# Reading a minibinder's interface with an LprI-domain protein

Our starting design is a 78-residue minibinder that lays two long helices across a helical face of its target, the lysozyme inhibitor LprI N-terminal domain-containing protein from Hypericibacter terrae. Every structure here is computed, and every gain, loss or tie is an estimate rather than a measurement.

Target sequence: MLVAGLVGGMAAGARAGSSEHDQQYAAWRETYYGANVIEYCGFITDEVKDGFRRKVQFLRAWSGMPAAIEWRIRVWAAVRADYQYLDHSLGGHRTWCQTDGLSAVRSFLAFRQRDMAREAGATE

Starting binder: MAKRELTPKQEERVEELMEERAGEIAEEVIKLLKALGKGDDEDIDALIEARADEVFEEAAELMKEMGYDFDEDELNAA

The binder's first two helices cover the target's Trp71, Val75, Trp76, Val79 and Tyr83, with salt bridges to nearby target arginines. A short third helix and its flanking loops reach the target's Pro66, Ala68 and Ile69. Each round makes substitutions in the baseline, meaning the best binder so far.

## Round 1

Should Glu11 to Thr with Ile48 to Glu be considered a downgrade from the baseline?

Result: Yes, a large predicted downgrade.

The binder's Glu11 only grazes the target, but its Ile48 nestles against target Trp76, Val79 and Arg80. The variant has no reliable pose. Putting a charge in that largely nonpolar site is the likelier culprit, though the substitutions come together.

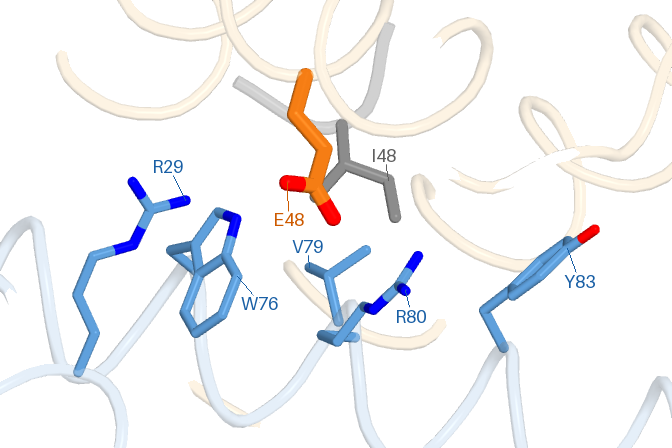
Ile48 to Glu, laid onto the earlier pose near target Trp76, Val79 and Arg80, with the old side chain gray, the new orange and target residues blue. These views use one predicted model apiece and draw its polar contacts as dashes; the text counts only contacts that most of the models share.

## Round 2

Would Met18 to Ala with Phe56 to Leu be expected to raise or lower binding?

Result: Lower it sharply, most likely.

The binder's Met18 covers target Trp71, Arg74 and Val75, while its Phe56 covers Ala68, Trp71 and Arg72. Shrinking both plausibly leaves the surface around that tryptophan underfilled, and no dependable pose emerges.

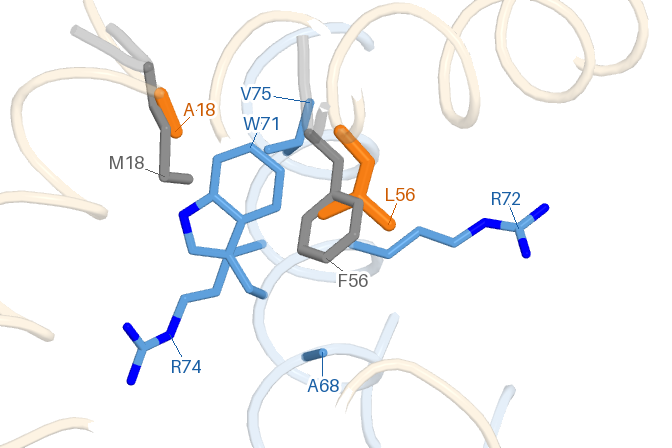
Phe56 to Leu and Met18 to Ala, with target Ala68, Trp71, Arg72, Arg74 and Val75.

## Round 3

Would ordering Met18 to Trp with Tyr68 to Trp give us a better binder?

Result: No, a far worse one by prediction.

The binder's Tyr68, in a loop, only brushes target Ala67. Its Met18 lies within the interface, where a rigid indole may not fit the space a flexible chain occupies. Without a trustworthy pose, that remains an inference.

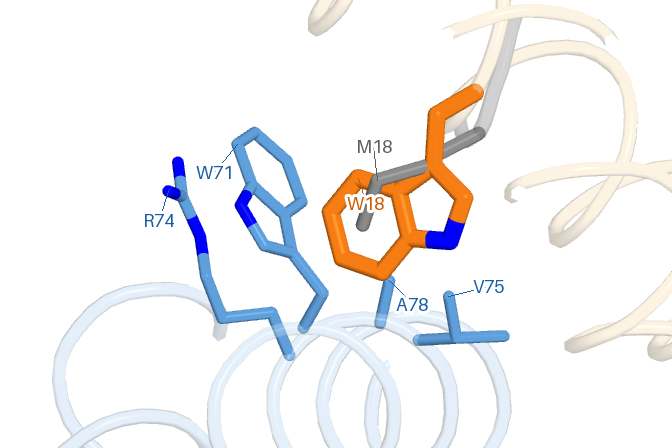
Met18 to Trp, laid onto the earlier pose beside target Trp71, Arg74, Val75 and Ala78.

## Round 4

Should we expect Leu33 to Met with Phe70 to Ala to leave binding intact, or change it?

Result: Change it, for the worse, in the model.

The binder's Leu33 rests on target Tyr83, and its Phe70 on target Ala68. Methionine stays nonpolar, whereas alanine discards a whole ring, perhaps loosening the loop. The variant's placement is too uncertain to tell.

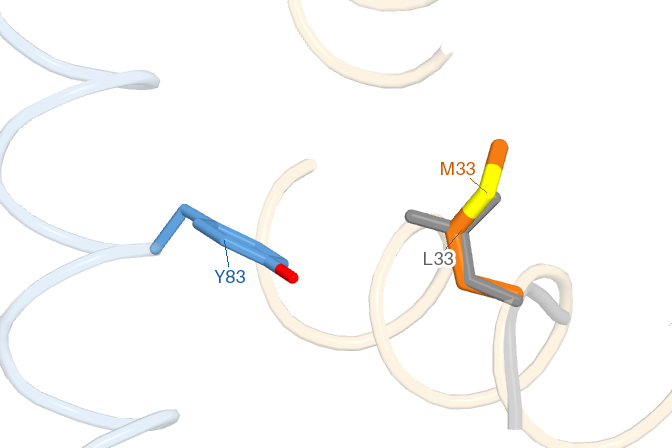
Leu33 to Met beside target Tyr83.

## Round 5

Does Ile48 to Tyr with Asp53 to Trp count as a downgrade?

Result: Yes, a steep computed downgrade.

The binder's Asp53 forms a salt bridge with target Arg72, which tryptophan cannot keep. Tyrosine may also crowd target Trp76, Val79 and Arg80, where the isoleucine fits. Either could explain why no convincing pose appears.

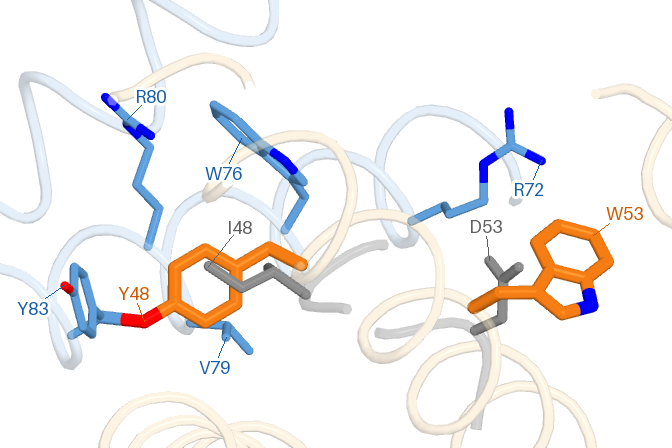
Ile48 to Tyr and Asp53 to Trp, with target Arg72, Trp76, Val79, Arg80 and Tyr83.

## Round 6

Are Glu11 to Trp and Asp41 to Lys together likely to raise or lower binding?

Result: Lower it, the model predicts.

The binder's Glu11 skims target Trp71 and Arg74, and its Asp41 skims target Arg80. Removing acids near arginines could cost electrostatic attraction, but such faint contacts explain little, and the new pose is unresolved.

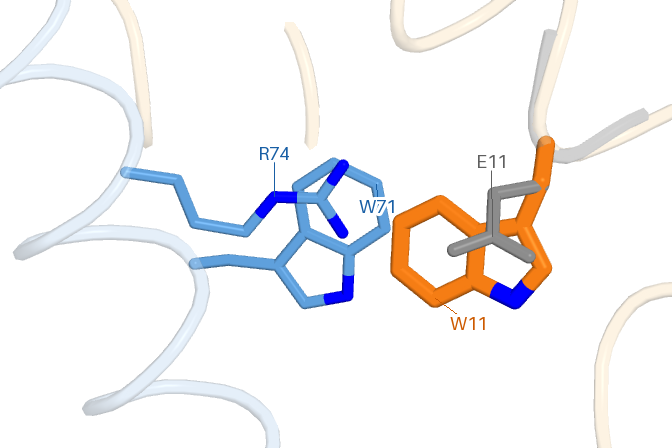
Glu11 to Trp, laid onto the earlier pose near target Trp71 and Arg74.

## Round 7

Would ordering Leu33 to Val, Phe56 to Trp and Glu74 to Asp together get us a better binder?

Result: Yes, one predicted to be far better.

The binder's Trp56 keeps the phenylalanine's contacts with target Ala68, Trp71 and Arg72 and also reaches Val75. The shorter Val33 draws back from target Tyr83, and Asp74 keeps target Ala68 but loses Pro66.

Elsewhere, binder Leu6 meets target Trp71, binder Glu27 meets Leu86, and binder Glu49 gains a hydrogen bond to Trp76. Binder Met18 and Ile48 lose target Trp71 and Val79, respectively, and binder Glu19 no longer sits close to the like-charged target Glu39. The larger ring is an appealing explanation, but it is not tested alone. All three substitutions enter the baseline.

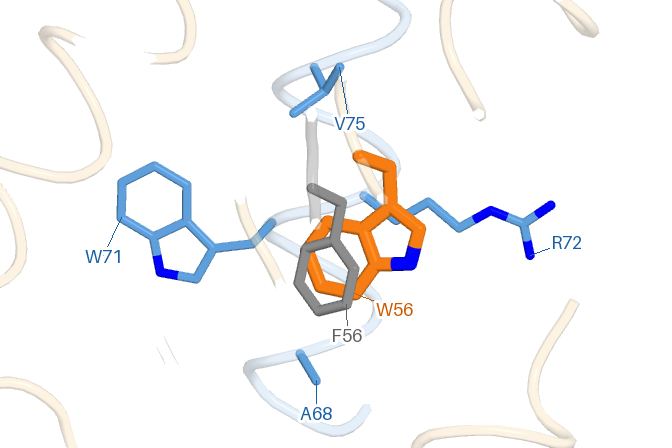
Phe56 to Trp among target Ala68, Trp71, Arg72 and Val75.

## Round 8

Should Ile44 to Asp with Ala77 to Glu leave binding intact, or change it?

Result: Change it, much for the worse, by prediction.

The binder's Ile44 lies against target Tyr83 in the starting design, and its Ala77 near target Ile69. Carboxylates prefer water to such nonpolar neighbours, which may be why the variant finds no clear pose.

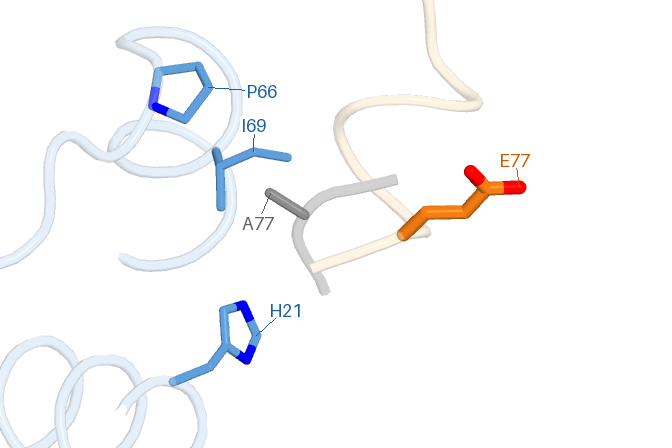
Ala77 to Glu, laid onto the earlier pose near target His21, Pro66 and Ile69.

## Round 9

Should we consider Glu49 to Pro, Ala52 to Glu and Asp53 to Leu a downgrade?

Result: Yes, a severe one in the model.

The binder's Glu49 and Asp53 pair with target Arg29 and Arg72, while its Ala52 tucks against Trp76 and Val79. No credible pose remains. Proline could disrupt the second helix, glutamate puts charge in a snug site, and leucine cannot form a salt bridge, so we have several suspects.

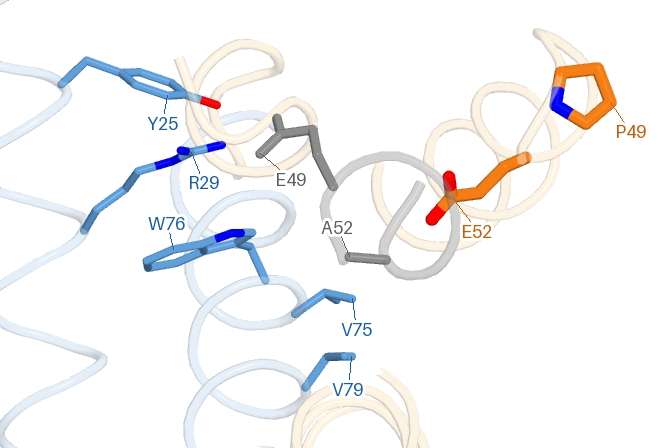
Ala52 to Glu and Glu49 to Pro, laid onto the earlier pose near target Arg29, Trp76 and Val79.

## Round 10

Would Asp45 to Tyr with Asp74 to Trp be expected to raise or lower binding?

Result: Lower it, most likely.

The binder's Tyr45 trades a salt bridge with target Arg80 for packing against it and a hydrogen bond to target Gln84. Its Trp74 leaves target Ala68 for His21, Tyr25, Met65 and Pro66. Broader contact need not help: it may fail to repay the lost charges.

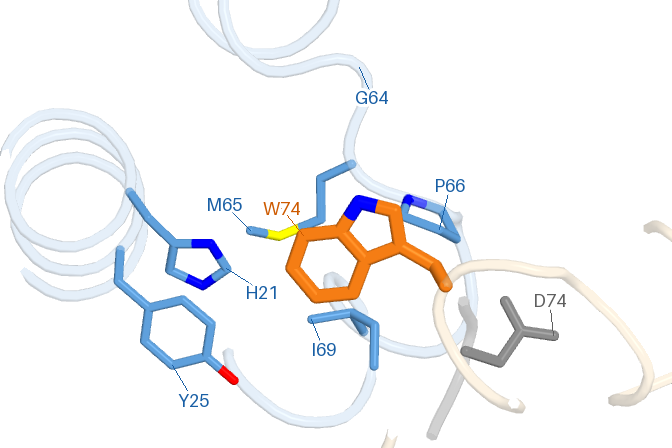
Asp74 to Trp, with the old binder laid onto the new pose, near target His21, Tyr25, Met65 and Pro66.

## Round 11

Would ordering Glu27 to Arg with Lys38 to Ile give us a better binder?

Result: Yes, a better one by prediction.

The binder's Arg27 has less contact with target Leu86 than the glutamate had, and its loop position 38 makes no lasting target contact either way. The contacts do not explain this gain. Both substitutions join the baseline.

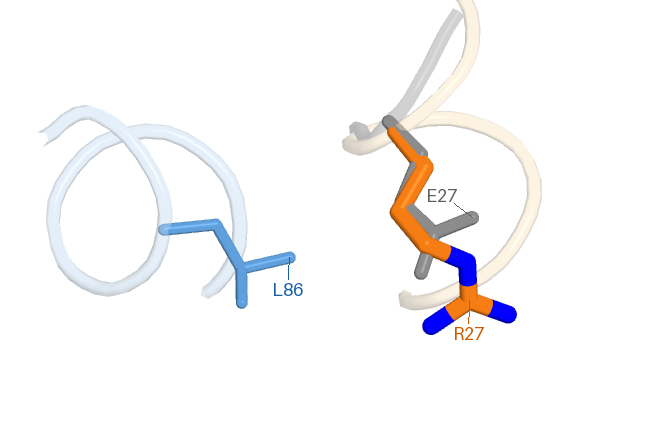
Glu27 to Arg beside target Leu86.

## Round 12

Should we expect Ile25 to Val with Tyr68 to Trp to leave binding intact, or change it?

Result: Change it, for the better, in the model.

The binder's Val25 settles against target Val79, which the isoleucine only grazed. Its Trp68 turns glancing contact with target Ala67 and Ala68 into close packing and reaches Trp71 too, while its Asp74 shifts from target Ala68 to Pro66. Better nonpolar coverage plausibly helps, and both substitutions carry forward.

Tyr68 to Trp also appeared in round 3, so suspicion there leans toward Met18 to Trp, although the baseline differed.

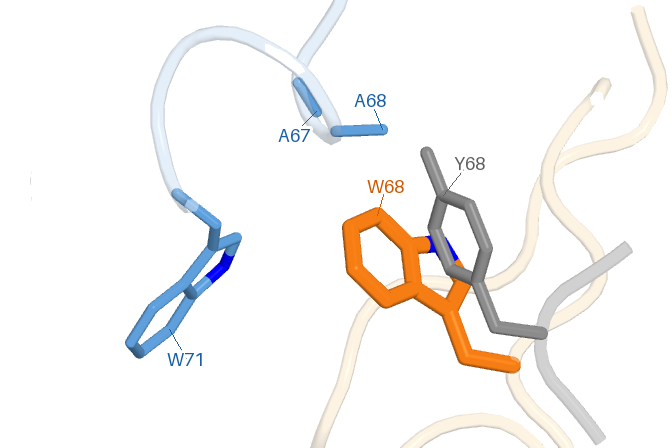
Tyr68 to Trp against target Ala67, Ala68 and Trp71.

## Round 13

Do Met63 to Trp, Leu75 to Val and Ala78 to Ser amount to a downgrade?

Result: Yes, a large predicted downgrade.

The binder's Met63 touches target Trp71, whereas its Leu75 and Ala78 hardly reach the target. Another indole beside binder Trp56 and Trp68 may overcrowd that patch, but no reliable pose is available to check.

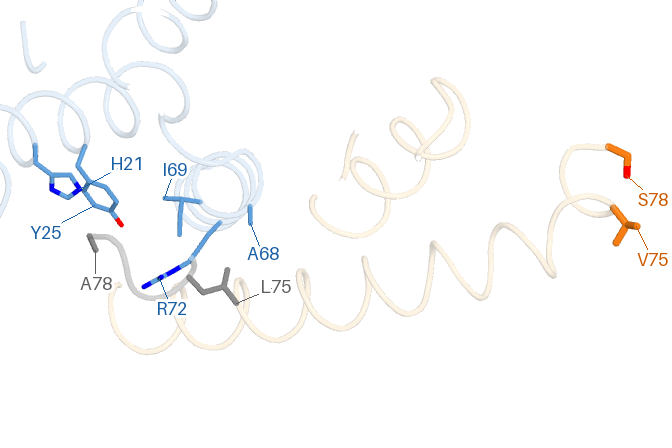
Ala78 to Ser and Leu75 to Val, laid onto the earlier pose near target His21, Ala68 and Ile69.

## Round 14

Would Ile48 to Leu, Glu49 to Lys and Ala77 to Glu be expected to raise or lower binding?

Result: Lower it greatly, most likely.

The binder's Ile48 now leans on target Arg80 and Tyr83, and leucine alters its shape. Lys49 reverses the charge facing target Arg29, while binder Ala77 has no persistent target contact to lose. The pose becomes uncertain, and we cannot apportion blame.

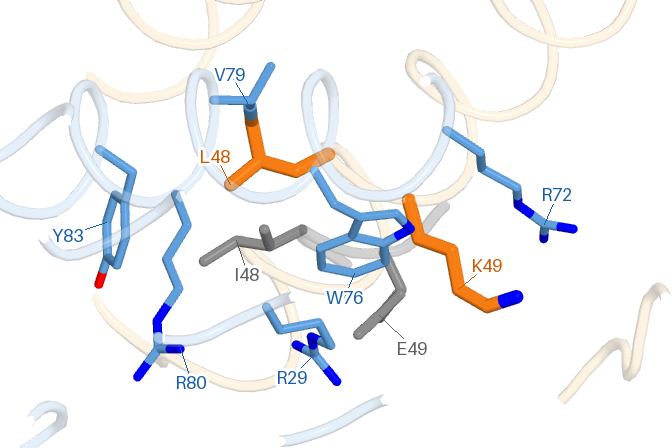
Ile48 to Leu and Glu49 to Lys, with target Arg29, Trp76, Arg80 and Tyr83.

## Round 15

Would ordering Ile30 to Val, Ala52 to Val and Leu75 to Gln get us a better binder?

Result: No, one computed to be much worse.

The binder's Val30 keeps target Tyr83 but loses Leu86 and Asp87. Its Val52 keeps target Trp76 and exchanges Val79 for Arg72 and Val75, while its Gln75 meets target Pro66. Binder Glu49 loses its hydrogen bond to target Trp76, and binder Trp56 loses Val75. Extra bulk at position 52 may shift the helix just as position 30 loosens its hold.

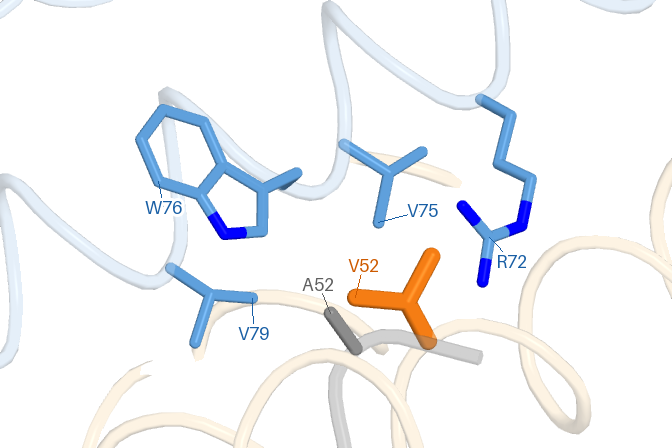
Ala52 to Val among target Arg72, Val75, Trp76 and Val79.

## Round 16

Should Arg27 to Ser with Ile30 to Ser leave binding intact, or change it?

Result: Change it, much for the worse, by prediction.

The binder adopts a different pose. Its Ser27 loses a slight contact with target Leu86, and its Ser30 merely brushes target Val79 and Asp82, where isoleucine covered Tyr83, Leu86 and Asp87. As in round 15, a smaller side chain at position 30 accompanies a large loss, suggesting an anchor.

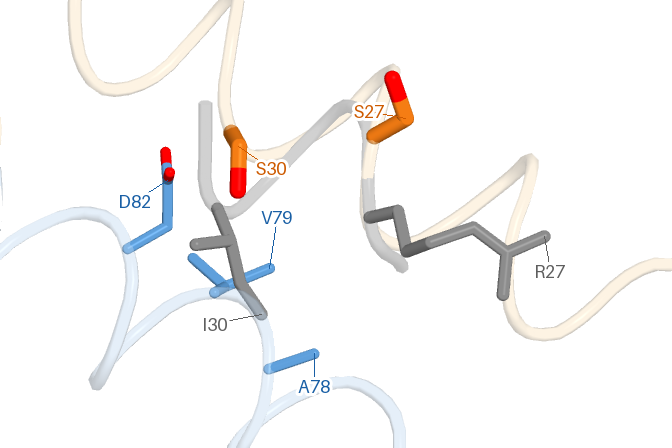
Ile30 to Ser and Arg27 to Ser, with the old binder laid onto the new pose, near target Ala78, Val79 and Asp82.

## Round 17

Should Glu49 to Lys with Arg51 to Ala be considered a downgrade?

Result: No, essentially a lateral move in the model.

The binder's Lys49 gives up the salt bridge to target Arg29 and the hydrogen bond to Trp76, while its Ala51 just grazes target Val79. Those polar links seem dispensable, unless removing Arg51 compensates. Round 14's loss therefore points more toward its other substitutions. The baseline stands.

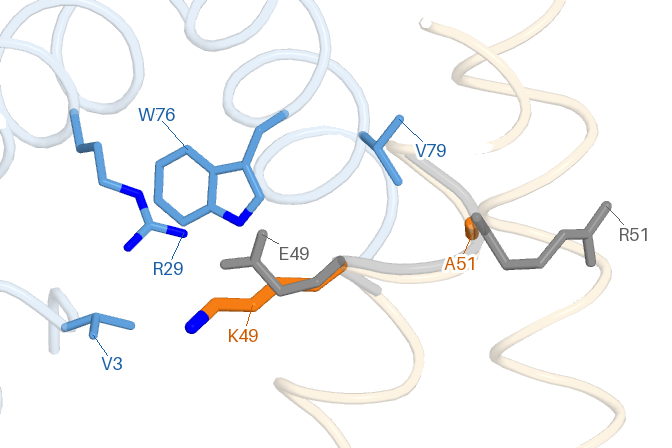
Glu49 to Lys and Arg51 to Ala, with target Arg29, Trp76 and Val79.

## Round 18

Would Lys3 to Arg, Glu19 to Gln and Arg27 to Phe be expected to raise or lower binding?

Result: Neither; predicted binding stays about the same.

Before and after, binder position 3 makes no lasting contact, position 19 skims target Asp82, and position 27 skims target Leu86. These peripheral sites seem tolerant, and the baseline is kept.

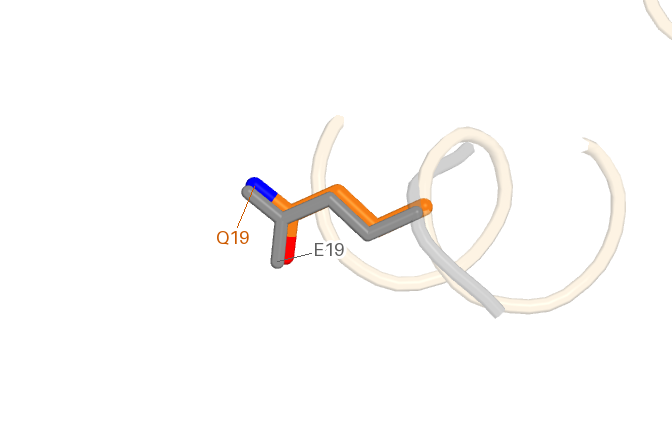
Glu19 to Gln, with no target residue close enough to draw.

## What the predictions favor

The best design comes from round 12. It carries Ile25 to Val, Glu27 to Arg, Leu33 to Val, Lys38 to Ile, Phe56 to Trp, Tyr68 to Trp and Glu74 to Asp. Its modelled interface is confident, and it is predicted to bind far better than the start.

Final binder: MAKRELTPKQEERVEELMEERAGEVAREVIKLVKALGIGDDEDIDALIEARADEVWEEAAELMKEMGWDFDEDDLNAA

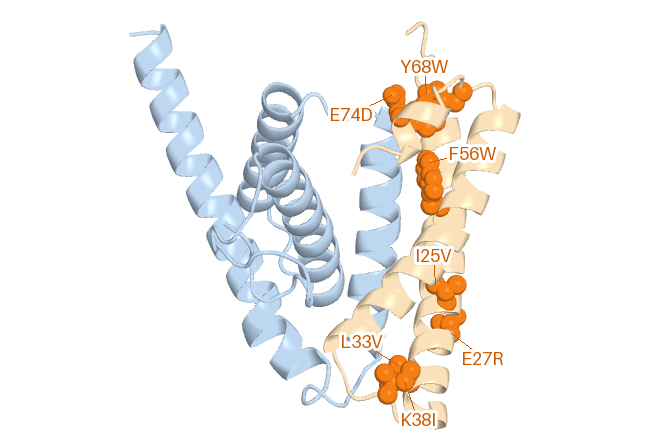
The final complex, with the target pale blue, the binder pale orange and side chains that differ from the start as orange spheres.

Because substitutions always come in groups, lessons about single positions are inferences. The predictions favor broad nonpolar coverage of target Ala68, Trp71 and Val75, with tryptophans at binder positions 56 and 68 and flexible methionines at 18 and 63. Against target Trp76 and Val79 they favor a small Ala52, with Val25 also meeting Val79. Around target Tyr83 they favor the branched Ile30, Ile44 and Ile48.

The favored design also keeps binder Glu15 and Asp53 paired with target Arg74 and Arg72, whereas its Glu49 bridge and peripheral positions 3, 19 and 27 look more forgiving. The predictions discourage charge at binder positions 44, 48 and 52, proline in the second helix, shrinking positions 30 or 56, and extra bulk where the fit is already close.